# Editing an antibody Fv against a bacterial NIPSNAP family protein

The target is a bacterial NIPSNAP family containing protein.

Target sequence: MQITCFIRYEIDPFQLDNFRAYADNWSRIIPRCGGHLVGYFLPHEGSNFVAWCLIAFDSLSAYETYRQRLRADADGRANFEWAQTQRFILREERQFTRTVDSTFAQPAQPALPVAPAPLTSPTE

Starting Fv, with the heavy (H:) and light (L:) chains each numbered sequentially: VH: QVQLVESGGGLIQPGGSLRLSCAVSGFTFSRVSMTWVRQAPGKGLEWVSVINDRGQTNYADSVVGRFTISRDNSKNTLYLQMNSLRAEDTAVYYCASTSEILYGVNALFYWGQGTLVTVSS VL: DIQMTQSPSTLSASVGDRVTITCRASQSILFRLAWYQQKPGKAPKLLIYDADELQSGVPSRFSGSGSGTEFTLTISSLQPDDFATYYCQQALEVNFYTFGQGTKVDIK

Here is the predicted structure of the unmutated complex.
Amino acid sequence: MQITCFIRYEIDPFQLDNFRAYADNWSRIIPRCGGHLVGYFLPHEGSNFVAWCLIAFDSLSAYETYRQRLRADADGRANFEWAQTQRFILREERQFTRTVDSTFAQPAQPALPVAPAPLTSPTE
Amino acid sequence: QVQLVESGGGLIQPGGSLRLSCAVSGFTFSRVSMTWVRQAPGKGLEWVSVINDRGQTNYADSVVGRFTISRDNSKNTLYLQMNSLRAEDTAVYYCASTSEILYGVNALFYWGQGTLVTVSS
Amino acid sequence: DIQMTQSPSTLSASVGDRVTITCRASQSILFRLAWYQQKPGKAPKLLIYDADELQSGVPSRFSGSGSGTEFTLTISSLQPDDFATYYCQQALEVNFYTFGQGTKVDIK
């Protein structure tokens, strides 16, 4: 995956459950339209109104094809219309980034044991 | 094993009060939305109230202002305080739960056996 | 508010019949529809969520289809255990639940 689209949402914090459902609706729609949905990320600590979505693509050309499929998808259109009607998304910002391939989607691994830091003398 | 067990139903006169309880086990209670759904004799299912995992509530128009849903996560128990009861509140009351695994799926995956509330002179 | 209308209200069928029940929503609910089965004196049981996802332990003769405003529950070959009342439910809006009025499947 060469490209990752970062979508930053500012959401109505009183409608977090609606946004969660909105995000979950995309779980079957985005993949069938050709997007590699990395995930949706809800506010947990810090801001109570910022959420993220990351979608990966092979290229900007693949992204353009994906957008056409998404706009033609009846459930995709209905999800966008539902969000507009309920007004739980206040602001949306998109940023396209170039993926560093070796870091993408690495499997979880056990952390190595942390060795105690050597004590250093103040005269060093 | 998942279990939802309602209690507190009974016979009450109009204008009276009852408190229903639903004891929950077999999943992480604090992670799900809980609902009350009622069914009058010979009738269909009617949603009554919901409380989500953050304590936000909503009510059907027919019960708003009279019923109060609450939860105690330390006791894994859902409650429904029913005040100013009317004959039309006569029904079997079910508690029901969403899935802790399937986020965003608002179907009711687990149901209790129901408890009968009869409001009669 | 989203309203759910089922048809038919009652149907008669024989063992082995293909049974189709329809649910209509007053506005699009995407694929977020649930189907329940209820037998007399029992609690409802979830059959299908997200229009076409079969709940664990539900026989494969049950299937669901549809999206938007029109949904169908199909029983491919009716069995004696399937005589019951069936309810649909919109599952798009959180904190708000709406059931159809129910469809009773009786022995012909």
């Amino acid at each position: 995956m060469q490209i990752t689209c970062f979508i930053r949402y500012e959401i109505d914090p009183f409608q977090l459950d609606n946004f969660r459902a909105y995000a979950d609706n995309w779980s079957r729609i985005i993949p069938r339209c050709g997007g590699h949905l990395v995930g949706y990320f809800l506010p947990h600590e810090g801001s109570n109104f910022v959420a993220w979505c990351l979608i990966a693509f092979d290229s900007l050309s693949a992204y353009e094809t994906y957008r056409q499929r998404l706009r033609a998808d009846a459930d995709g259109r209905a999800n966008f219309e539902w969000a507009q009607t309920q007004r739980f998304i206040l602001r949306e910002e998109r940023q396209f980034t170039r993926t560093v391939d070796s870091t993408f989607a690495q499997p979880a691994q056990p952390a190595l044991p942390v060795a105690p830091a050597p004590l250093t003398s103040p005269t060093e | 094993q998942v279990q939802l067990v309602e209690s507190g139903g009974g016979l009450i006169q109009p204008g009276g009060s009852l408190r229903l309880s639903c004891a929950v086990s077999g999943f992480t209670f604090s992670r799900v939305s809980m609902t009350w759904v009622r069914q009058a004799p010979g009738k269909g299912l009617e949603w009554v109230s919901v409380i989500n995992d953050r304590g936000q509530t909503n009510y059907a128009d027919s019960v708003v202002g009279r019923f109060t849903i609450s939860r105690d996560n330390s006791k894994n128990t859902l409650y429904l305080q029913m005040n100013s009861l009317r004959a039309e509140d006569t029904a079997v009351y079910y508690c029901a739960s969403t899935s802790e695994i399937l986020y965003g799926v608002n179907a009711l995956f687990y149901w209790g056996q129901g408890t009968l509330v009869t409001v009669s002179s | 508010d989203i309203q759910m209308t089922q048809s038919p209200s009652t149907l008669s069928a024989s063992v082995g019949d293909r049974v189709t029940i329809t649910c209509r929503a007053s506005q699009s609910i995407l694929f977020r529809l649930a189907w329940y089965q209820q037998k007399p004196g029992k609690a409802p049981k979830l059959l299908i969520y997200d229009a076409d996802e079969l709940q664990s332990g539900v026989p494969s003769r049950f299937s669901g289809s549809g999206s938007g405003t029109e949904f169908t529950l199909t029983i491919s070959s009716l069995q004696p255990d399937d005589f019951a009342t069936y309810y649909c439910q919109q599952a798009l809006e959180v904190n708000f639940y709406t059931f159809g009025q129910g469809t009773k499947v009786d022995i012909k």

All structures and binding effects here are computed, not measured.

## 1. L:D50E

The interaction between the target and the L:D50E variant is predicted to suffer. In CDR-L2, L:D50 only grazes target R28. Glutamate keeps the charge and adds a methylene, yet the variant cannot be placed on the target with confidence. The extra length may fit poorly, though so faint a contact explains little. The starting design stays.

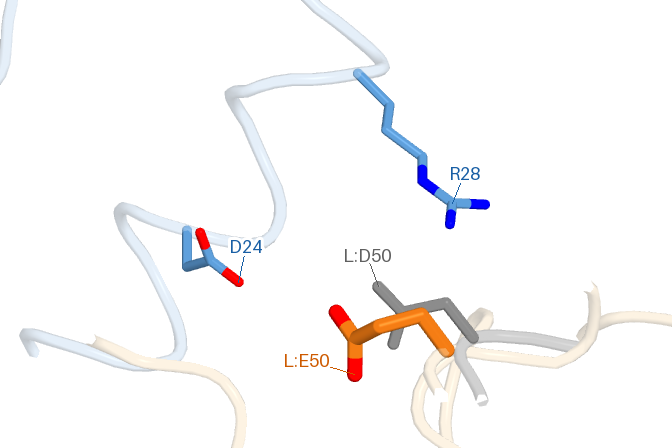
L:D50E near target D24 and R28, with the old side chain in gray, the new one in orange and target residues in blue. The close-ups each come from a single predicted structure, whose polar contacts are dashed; the discussion ignores those that don't recur across predictions.

## 2. H:Q56N

The H:Q56N variant is predicted to bind more tightly than the starting design. In CDR-H2, H:Q56 brushes target F14 and D17, whereas asparagine hydrogen-bonds to D17. The shorter side chain probably holds the same amide group in a better place to meet the carboxylate. This becomes the best design so far.

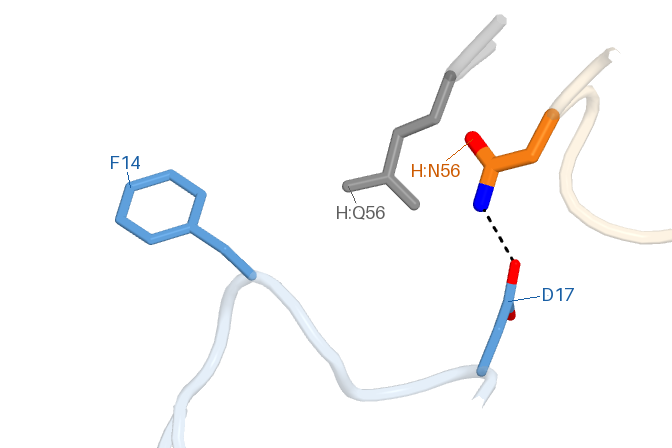
H:Q56N with target F14 and D17.

## 3. L:F31M

The computed effect of L:F31M is strongly unfavorable for binding. L:F31, in CDR-L1, packs against N25, R28 and I29 on a target helix. With methionine, no reliable binding arrangement emerges. A flexible hydrophobic chain apparently cannot replace the broad, rigid face of the ring, so phenylalanine stays.

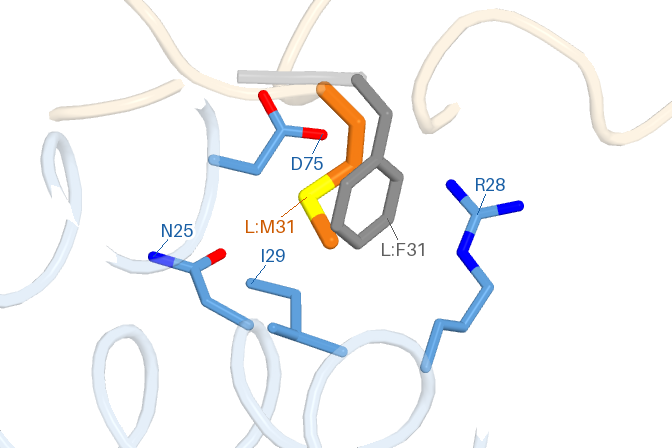
L:F31M with target N25, R28, I29 and D75.

## 4. L:L30Y

Once L:L30Y is made, the modelled interaction is badly undermined. The neighboring CDR-L1 residue, L:L30, nestles against target N25, D75, A78 and N79. The tyrosine variant has no trustworthy placement, which suggests that its long ring is too much for this space. The edit is dropped.

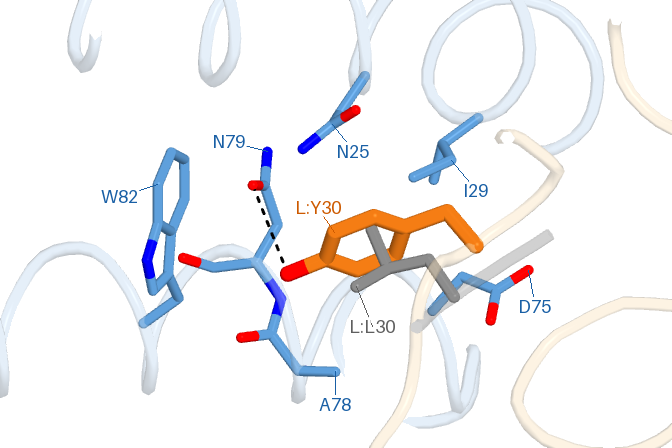
L:L30Y with target N25, I29, D75, A78, N79 and W82.

## 5. H:G104R

The predicted interaction suffers with H:G104R. The CDR-H3 glycine hardly reaches target D24. Arginine packs against it, but forms no salt bridge despite the opposite charges. Elsewhere, H:R54 leaves target L16, L:V94 leaves N18, and L:N95 loses its hydrogen bond to D17. The added bulk may shift the Fv enough to cost more than it gains, and glycine is kept.

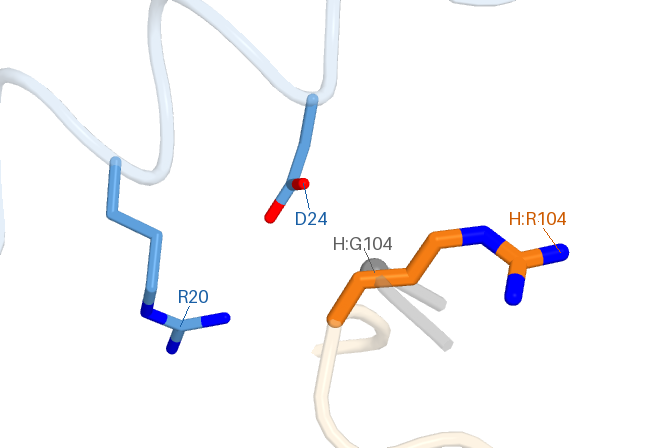
H:G104R with target R20 and D24.

## 6. H:R54H

The H:R54H variant is expected to bind less tightly than the best design so far. In CDR-H2, H:R54 lies against target L16 and forms a salt bridge with D17. Histidine, shorter and mostly uncharged, only skims D17 and R20. The site seems to need arginine's reach and charge, so it stays.

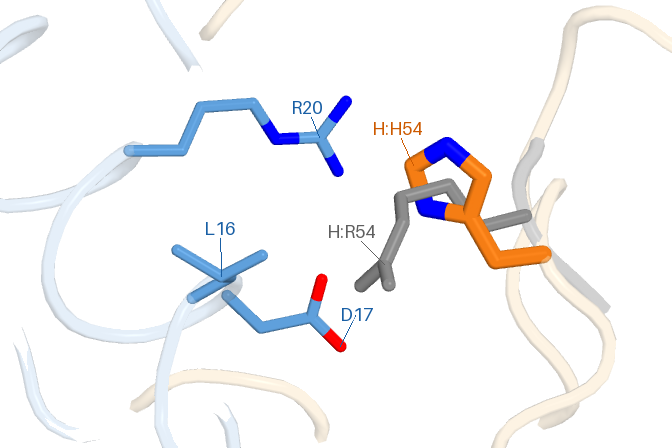
H:R54H with target L16, D17 and R20.

## 7. L:L92Y

The computed effect of L:L92Y is favorable for binding. The CDR-L3 leucine makes glancing contact with target N25. Tyrosine keeps that and also just reaches W82. An aromatic ring may suit the space beside this tryptophan, though such light contacts do not fully explain the gain. L:L92Y joins H:Q56N in the best design so far.

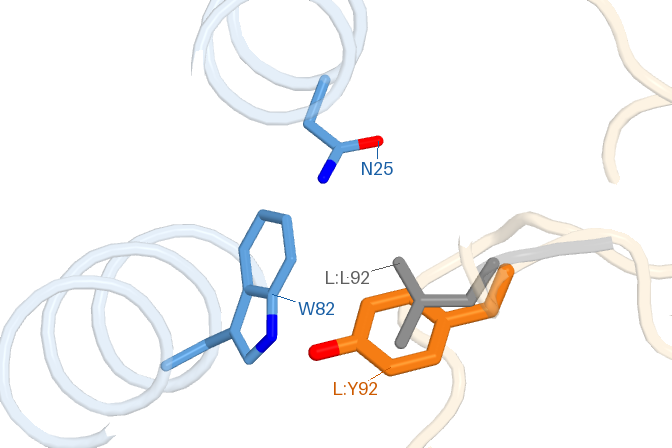
L:L92Y with target N25 and W82.

## 8. L:F31I

With L:F31I, the predicted interaction is severely weakened. The ring's packing on target N25, R28 and I29 gives way to an uncertain placement, as it did with methionine. Isoleucine is stiffer and strongly hydrophobic, but it is not flat, so shape probably matters here. L:F31 remains.

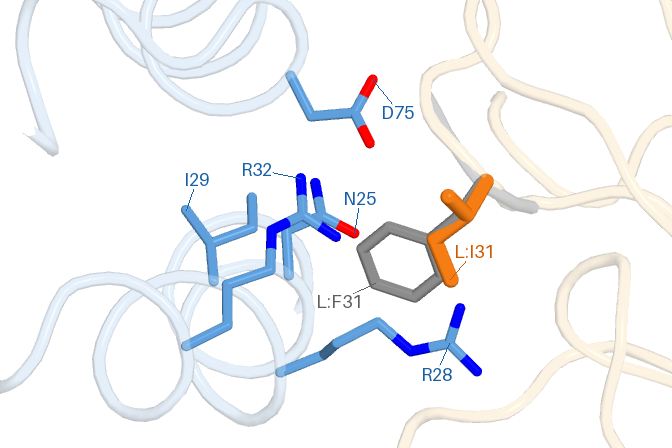
L:F31I, laid onto the earlier design's pose, with the target's N25, R28, I29, R32 and D75.

## 9. L:L30I

The modelled interaction benefits from L:L30I. Isoleucine keeps leucine's packing on target N25 and D75 while giving up A78 and N79, and the framework residue L:S67 gains a hydrogen bond to D75. Branching closer to the backbone may let the light chain settle nearer that aspartate. Together with the tyrosine result, this points to a compact side chain here. The edit is carried forward.

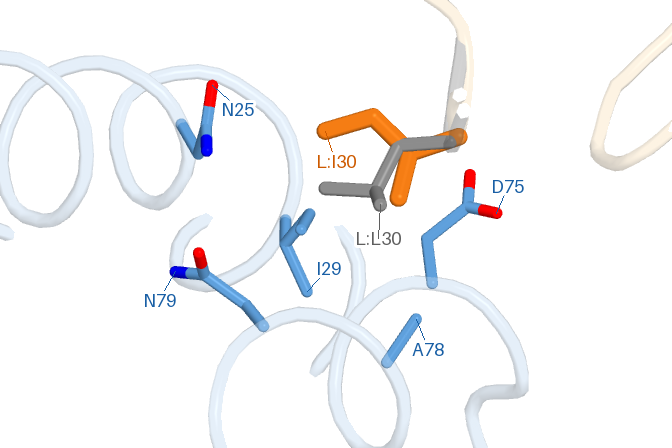
L:L30I with target N25, I29, D75, A78 and N79.

## 10. L:Y92W

The L:Y92W variant is predicted to bind about as tightly as the best design so far. L:Y92 lightly touches target N25, A78 and W82, while tryptophan packs properly against W82 alone. The firmer contact may simply offset the lost ones. Either ring appears acceptable, and tyrosine is retained.

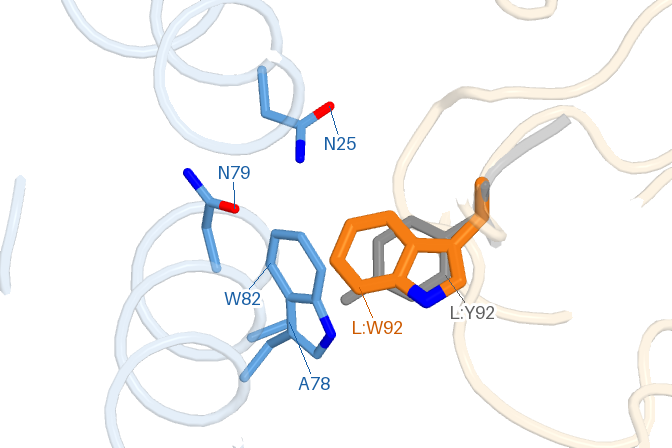
L:Y92W with target N25, A78, N79 and W82.

## 11. H:Y103K

The computed effect of H:Y103K is roughly neutral for binding. In CDR-H3, H:Y103 sits at the very limit of contact with target D24. Lysine could in principle pair with that acid, but finds no lasting partner on the target. The salt bridge from L:E53 to target R28 also disappears, with little apparent cost. The position seems peripheral, and the edit is not kept.

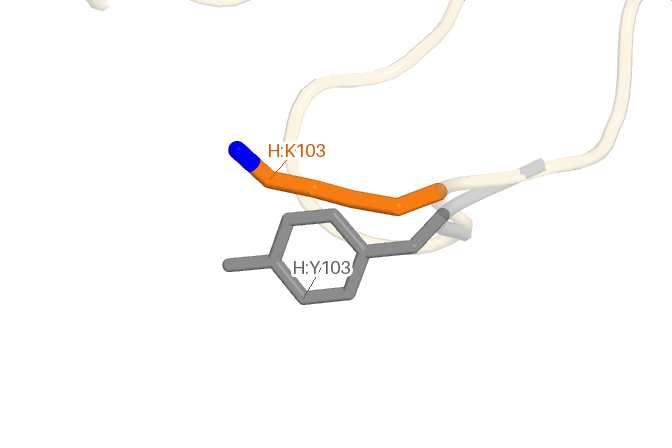
H:Y103K, with no target residue close enough to be drawn.

## 12. L:F31V

Once L:F31V is made, predicted binding falls sharply. Valine offers much less surface than the ring that covers target N25, R28 and I29, and again no dependable pose is found. Methionine, isoleucine and valine all fare alike, suggesting that hydrophobicity alone is not enough. Phenylalanine stays.

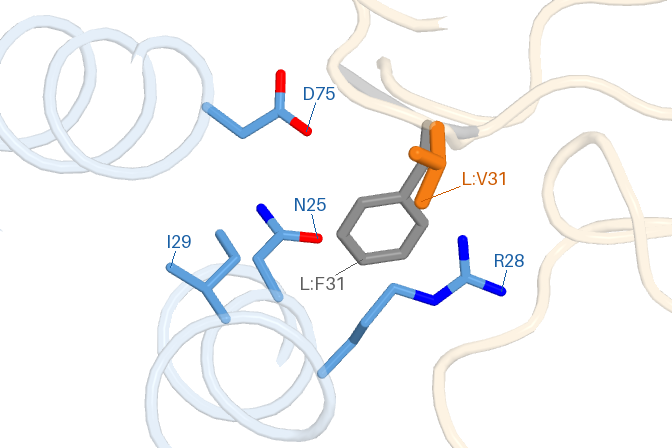
L:F31V, laid onto the earlier design's pose, with target N25, R28, I29 and D75.

## 13. H:D53N

The interaction with the H:D53N variant is expected to suffer. In the best design so far, this CDR-H2 aspartate forms a salt bridge with target R20. Asparagine is similar in shape but uncharged, and holds no stable contact. H:R54 now packs on R20 instead of L16, L:E53 loses its salt bridge to R28, and L:V94 parts from N18. The charge likely helps hold the loop in place, so H:D53 is kept.

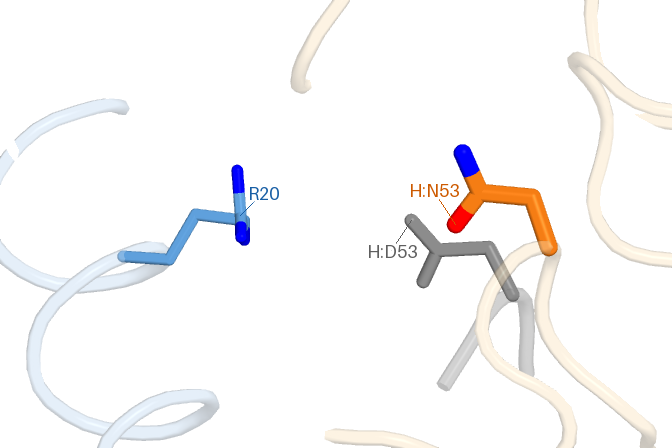
H:D53N with target R20.

## 14. L:R32K

The L:R32K variant is predicted to bind far less tightly than the best design so far. In CDR-L1, L:R32 hydrogen-bonds to target N25 and to the backbone of D24. Lysine packs on both residues, keeps a hydrogen bond to N25 and forms a salt bridge with D24. However, the backbone bond is lost, and L:D50 now lies close to the like-charged D24. Those changes may outweigh the salt bridge, though they hardly explain so large a drop. Arginine stays.

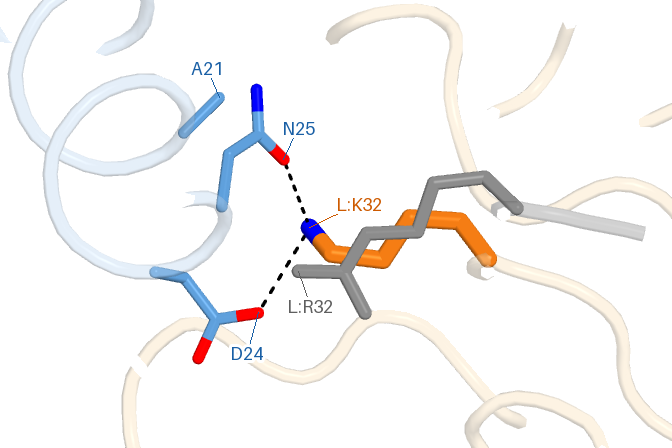
L:R32K with target A21, D24 and N25.

## The resulting design

The best design overall carries H:Q56N, L:L92Y and L:L30I. Its modelled interface is confident, and it is predicted to bind far better than the starting Fv.

Final sequence: VH: QVQLVESGGGLIQPGGSLRLSCAVSGFTFSRVSMTWVRQAPGKGLEWVSVINDRGNTNYADSVVGRFTISRDNSKNTLYLQMNSLRAEDTAVYYCASTSEILYGVNALFYWGQGTLVTVSS VL: DIQMTQSPSTLSASVGDRVTITCRASQSIIFRLAWYQQKPGKAPKLLIYDADELQSGVPSRFSGSGSGTEFTLTISSLQPDDFATYYCQQAYEVNFYTFGQGTKVDIK

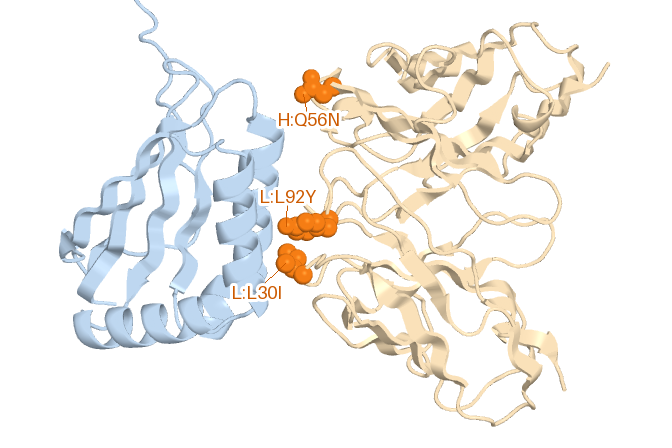
The whole final complex, with the target in pale blue, the binder in pale orange and the side chains that differ from the start as orange spheres.

## What this target wants

The predictions favor a binder that follows the target's helical surface from L16 to I29 and reaches across to D75 and W82, with CDR-L1 the most sensitive loop. They favor phenylalanine at L:31 against N25, R28 and I29, arginine at L:32 to bond with N25 and the D24 backbone, and a compact isoleucine at L:30, which comes with the L:S67 bond to D75. Beside W82, tyrosine or tryptophan suits L:92.

At the other end, the favored pattern surrounds target D17 with the amides of H:N52, H:N56 and L:N95, the charge of H:R54 and the packing of L:V94. An acid at H:53 pairs with R20. L:D52 and L:E53 pair with R28, although the L:E53 bridge looks dispensable.

The predictions argue against non-aromatic replacements at L:31, a large ring at L:30, arginine at H:104, and removing the charge at H:53 or H:54. Even edits that preserve charge need caution, since both L:D50E and L:R32K weaken the computed binding.